# Binding an exposed strand on a Clostridium protein

How can a small protein grip a site where exposed backbone, charged side chains and aromatic rings lie side by side? Polar groups need partners to replace the water they lose, while nonpolar surfaces need a close fit. Here a 70-residue minibinder faces that problem on a CD-NTase-associated protein 15 domain-containing protein from Clostridium. All structures and binding changes come from computer evaluation of predicted interfaces, not from measurement.

Target sequence: MNSKAQSRIVSLSYLISVIGSFGLNYLKVNNIDFYGLVSAVKVSSILTIWWLFYFKVGWKIPVLNKVLYRINLRGTWYGKYRSISPESQVPYTGNIVLRINQDFLNLSIISYTRNYKNYSYSEELRYEEKSNTHGLVYVYSQKENNPLDLNERNGTSDLKVIKYEDTYKLEGEFWTILGSKGKLEVVKVSSKIVDSYKDGQNLYSRSKYTI

Starting binder: MEVEYLKASLKYIKKNKKIKLPVKILIQEDGLSEKDVEEAKKIIKEIGIKNATVKLEKIDGLNDIIIYIN

Each round mutates the template, meaning the best design so far. Residues cited with numbers up to 70 are the binder's, and all higher ones are the target's.

## Round 1

Binder Glu2 forms a salt bridge with target Lys80, and Ile25 grazes target Pro91. What does Glu2Trp + Ile25Gly do?

Prediction: The variant ranks far worse than the starting design, which remains the template. No reliable bound arrangement emerges. Losing the charge pair could be responsible, as could loosening the binder's first strand with flexible glycine.

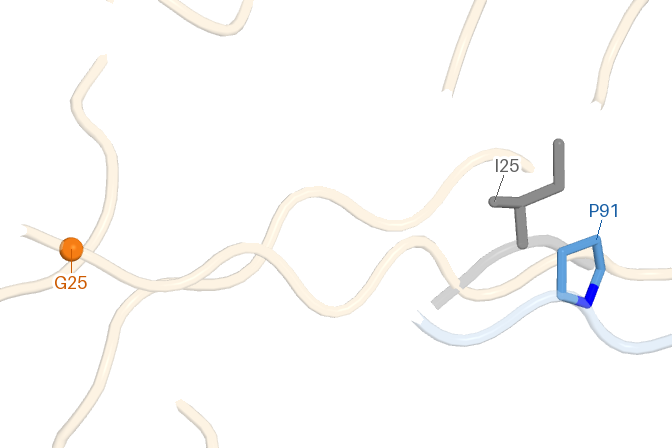
Ile25Gly is overlaid on the earlier design's pose near target Pro91, with the old side chain gray, the new residue orange and the target blue. Throughout, dashed lines are the polar contacts of just the one model drawn; a bond that most other predictions lack is treated as absent in the text.

## Round 2

On the binder's first helix, Tyr5 rests against target Arg82, Pro91 and Thr93 and hydrogen-bonds to the Ser83 backbone. Leu62, in the third strand, contacts target Arg114. How does Tyr5Phe + Leu62Ala fare?

Prediction: It is superior by the score and becomes the template. Phe5 gives up the hydrogen bond but adds packing against target Tyr92, while Ala62 still meets Arg114. The hydroxyl seems dispensable, although neither mutation can be credited separately.

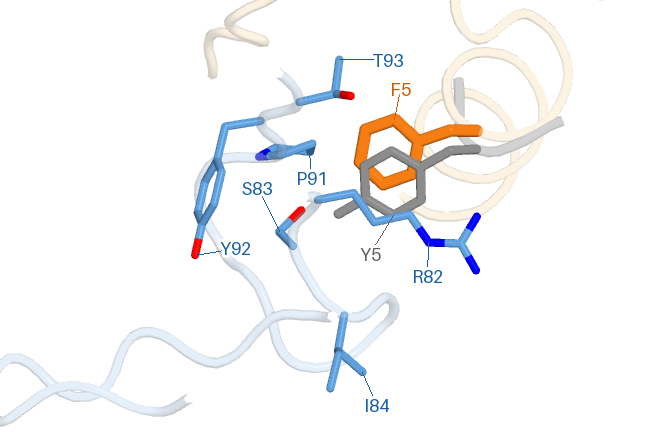
Tyr5Phe is shown among target Arg82, Ser83, Pro91, Tyr92 and Thr93.

## Round 3

Binder Lys24 lies against target Val90. Loop residue Asp30 hydrogen-bonds to target Tyr78, Tyr197 and Gln201, with a backbone bond to Asn95. What follows from Lys24Ile + Asp30Thr?

Prediction: The pair is expected to hurt greatly, and the binder cannot be placed with confidence. Neutral, branched threonine may be unable to reproduce the carboxylate's hydrogen bonds, though Lys24Ile may also contribute.

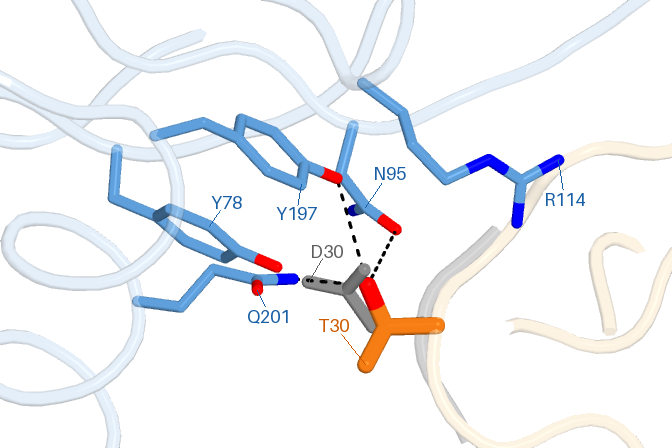
Asp30Thr appears with target Tyr78, Asn95, Arg114, Tyr197 and Gln201.

## Round 4

Binder Glu29 hydrogen-bonds to target Thr93, fits against Thr93 and Gly94, and makes a backbone bond to Arg114. Asp64 forms a salt bridge with that arginine. Where does Glu29Trp + Asp64Trp rank?

Prediction: It scores far below the template and yields no dependable complex. Swapping acids for bulky rings plausibly crowds the site and removes charge compensation for Arg114.

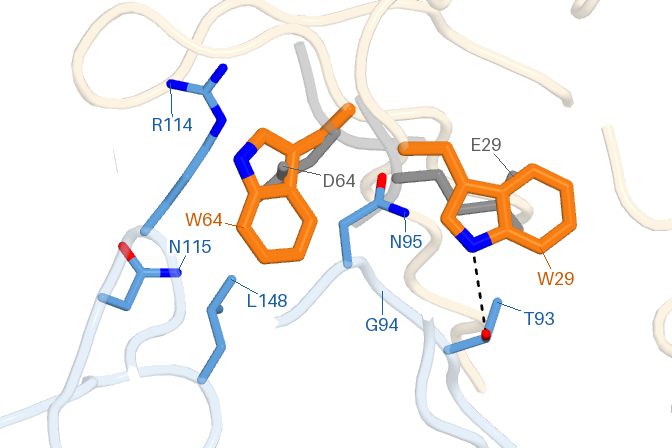
Glu29Trp + Asp64Trp is drawn beside target Thr93, Gly94, Asn95 and Arg114.

## Round 5

Binder Phe5 contacts target Arg82, Pro91, Tyr92 and Thr93, while Lys24, in the first strand, meets Val90. What is the effect of Phe5Leu + Lys24Ile?

Prediction: The change is computed to be strongly unfavorable, leaving the binding geometry uncertain. Leucine may cover this patch less well than a flat ring, but Lys24Ile, shared with round 3, is also a suspect.

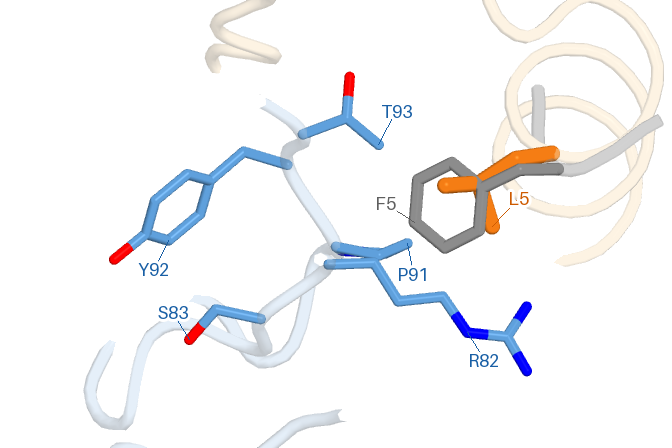
Phe5Leu is shown against target Arg82, Ser83, Pro91, Tyr92 and Thr93.

## Round 6

Binder Ile27, in the first strand, leans on target Thr93, part of the patch under Phe5. How does Phe5Leu + Ile27Val compare with the template?

Prediction: It ranks far worse, again without a trustworthy placement. Phe5Leu now fares poorly with different partners, which strengthens the case for the ring without isolating its role.

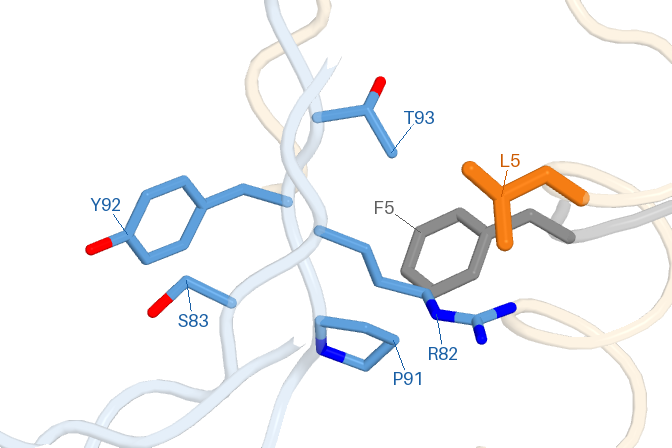
Target Arg82, Ser83, Pro91, Tyr92 and Thr93 surround Phe5Leu.

## Round 7

Binder Tyr12, on the first helix, touches target Pro86. Leu26 pairs its backbone with target Pro91 and Thr93 and nestles against Val90 and Tyr92. What happens with Tyr12His + Leu26Ser?

Prediction: By the score, the variant is far inferior. His12 has no consistent target contact, and Ser26 keeps the backbone bonds but loses the packing. This suggests that strand pairing benefits from nonpolar support.

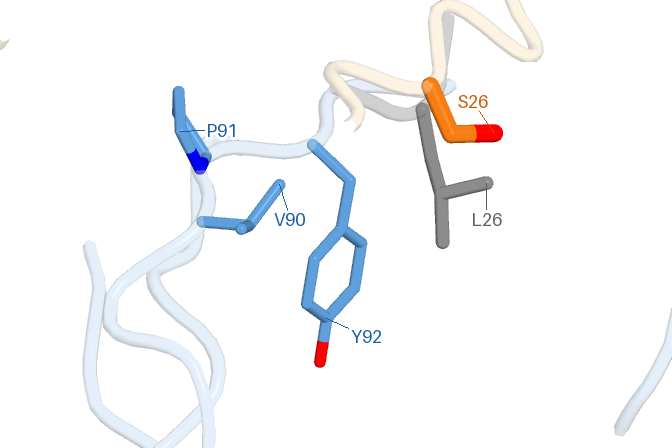
Leu26Ser appears beside target Val90, Pro91 and Tyr92.

## Round 8

Binder Gln28 pairs backbone to backbone with target Thr93, and Glu29 engages Thr93, Gly94 and Arg114. Does Gln28Tyr + Glu29Gln alter the ranking?

Prediction: It ranks worse. Tyr28 preserves the pairing, but Gln29 only skims the target. The looser fit at position 29 is a plausible cause, even though glutamine resembles glutamate in shape.

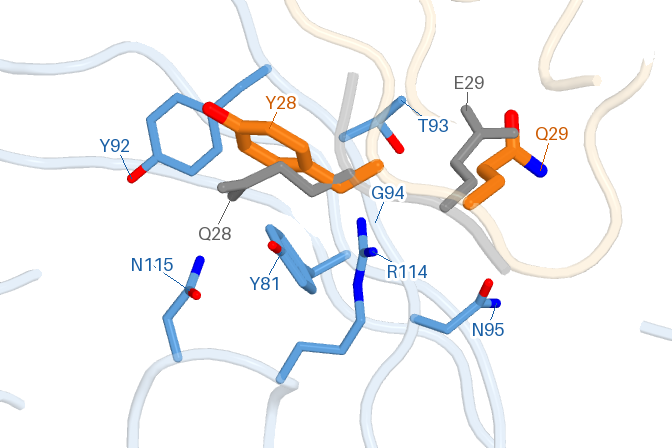
Gln28Tyr + Glu29Gln is shown near target Tyr92, Thr93, Gly94, Asn95 and Arg114.

## Round 9

Binder Ile27 sits against target Thr93, and Asp30 hydrogen-bonds to Tyr78, Tyr197 and Gln201. What comes of Ile27Met + Asp30Gln?

Prediction: These mutations are expected to hurt substantially. Met27 hardly reaches Thr93, and Gln30 retains bonds to Tyr78 and Gln201 but loses Tyr197. A longer, neutral amide may suit this polar cluster poorly, and reduced strand packing may add to the cost.

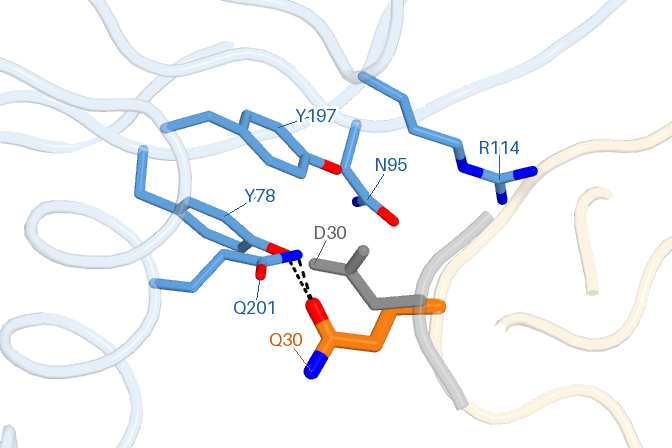
Asp30Gln is drawn with target Tyr78, Asn95, Arg114, Tyr197 and Gln201.

## Round 10

Binder Tyr12 rests on target Pro86, whereas Ile59, in the second strand, has no lasting contact with the target. How does Tyr12Arg + Ile59Ser perform?

Prediction: It scores above the template and replaces it. Arg12 just brushes target Ser85, Ser59 stays unengaged, and binder Ile19 gains contact with target Glu87. These modest shifts do not clearly explain the gain.

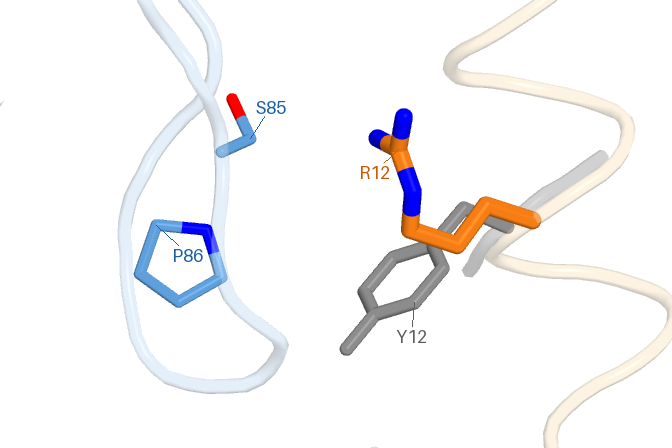
Tyr12Arg appears next to target Ser85 and Pro86.

## Round 11

Binder Gln28 makes backbone bonds to target Thr93 and Arg114, while Glu29 both hydrogen-bonds to Thr93 and presses against it. What does Gln28Tyr + Glu29Leu bring?

Prediction: The variant ranks about level, so the template stays. Tyr28 keeps the backbone bonds. Leu29 loses the hydrogen bond to Thr93 but fits against target Lys80, Thr93 and Gly94. Alongside round 8, this suggests that close packing at position 29 can stand in for the acid.

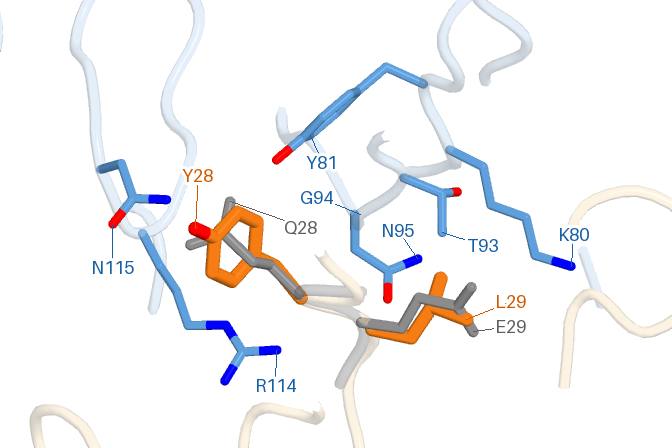
Gln28Tyr + Glu29Leu is shown with target Lys80, Thr93, Gly94, Asn95 and Arg114.

## Round 12

Binder Phe5 covers the patch around target Pro91, and Asp30 bonds to Tyr78, Tyr197 and Gln201. Where does Phe5Leu + Asp30Thr land?

Prediction: Far below the template by the score, with no credible docking arrangement. Both mutations appear in earlier poorly ranked pairs, so losing the ring, the carboxylate or both could be responsible.

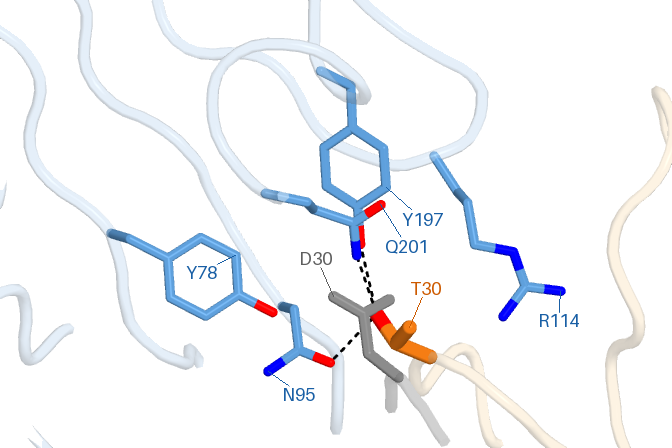
Target Tyr78, Asn95, Arg114, Tyr197 and Gln201 frame Asp30Thr.

## Round 13

Binder loop residue Asn16 hydrogen-bonds to target Glu87. Leu26 pairs with the backbone of target Pro91 and Thr93 and touches Tyr92. What results from Asn16Tyr + Leu26Arg?

Prediction: The combination is computed to be highly unfavorable. Tyr16 finds no stable partner, and Arg26 loses the backbone pairing, leaving only glancing contact. As with serine in round 7, a polar side chain seems ill suited to position 26, though neither round tests it alone.

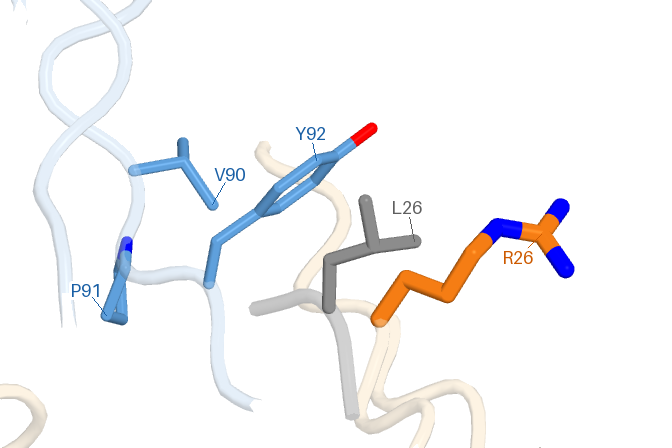
Leu26Arg is drawn beside target Val90, Pro91 and Tyr92.

## Round 14

Binder Ser9, on the first helix, contacts target Pro91, and Ala62 meets Arg114. How does Ser9Thr + Ala62Tyr turn out?

Prediction: The pair is expected to help and is carried forward. Thr9 stays on Pro91. Tyr62 keeps Arg114, adds packing against target Tyr197 and hydrogen-bonds to Gln201. Binder Arg12 also engages target Pro86. The reach of tyrosine's ring and hydroxyl offers a likely explanation, but Thr9 may share the credit.

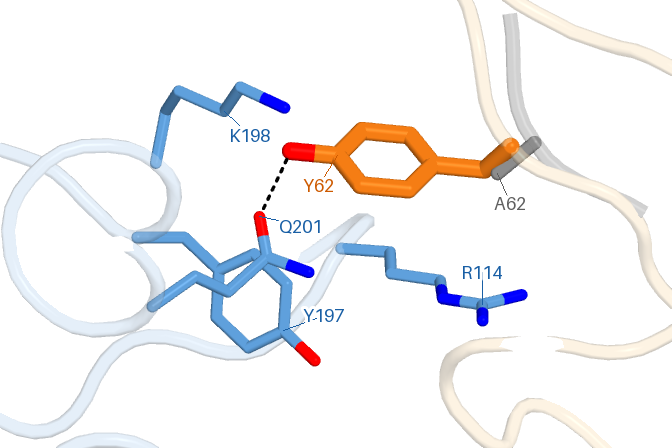
Ala62Tyr appears among target Arg114, Tyr197, Lys198 and Gln201.

## Round 15

Binder loop residue Pro22 makes a backbone hydrogen bond to target Gln89, and Glu29 contacts Thr93, Gly94 and Arg114. What does Pro22Lys + Glu29Lys do?

Prediction: It ranks far worse, and no convincing complex is modelled. Lys29 may be repelled by target Lys80 and Arg114, while removing proline may slacken the binder's loop.

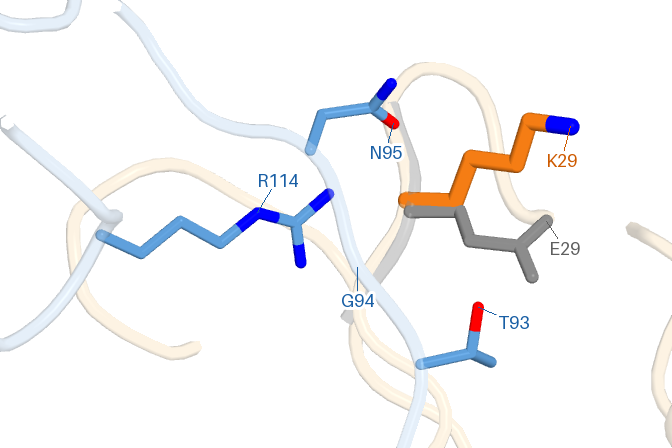
Glu29Lys is overlaid on the earlier design's pose near target Thr93, Gly94, Asn95 and Arg114.

## What the predictions favor

The best design comes from round 14 and carries Tyr5Phe + Ser9Thr + Tyr12Arg + Ile59Ser + Leu62Tyr. It ranks far better than the start, and its interface is predicted with confidence.

Final binder: MEVEFLKATLKRIKKNKKIKLPVKILIQEDGLSEKDVEEAKKIIKEIGIKNATVKLEKSDGYNDIIIYIN

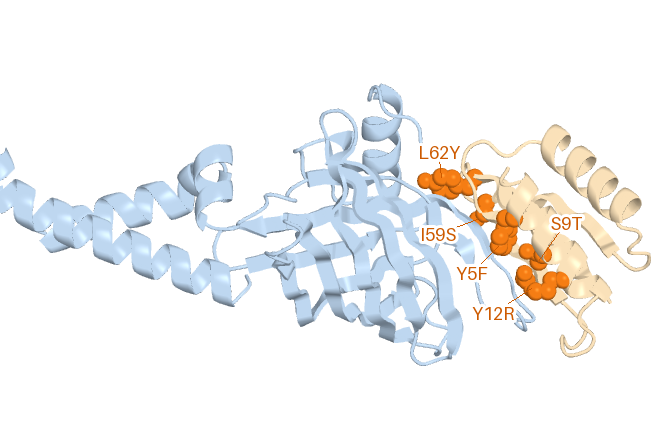
The final complex shows the target in pale blue and the binder in pale orange, with side chains that differ from the start as orange spheres.

The predictions favor a binder strand whose positions 24, 26 and 28 pair with the target backbone between Gln89 and Asn95, supported by nonpolar Ile25, Leu26 and Ile27. Because mutations come in pairs, individual preferences remain inferences. Position 5 appears to need an aromatic ring over target Pro91 and Thr93, and position 30 a short carboxylate for Tyr78, Tyr197 and Gln201. Position 29 accepts glutamate or leucine lying close to Thr93. Around target Arg114, the favored design keeps acidic Asp64 and a tyrosine at 62 that extends to Tyr197 and Gln201.

The predictions discourage leucine at 5, glycine at 25, polar residues at 26, threonine or glutamine at 30, glutamine or lysine at 29, and tryptophans in place of the acids near Arg114.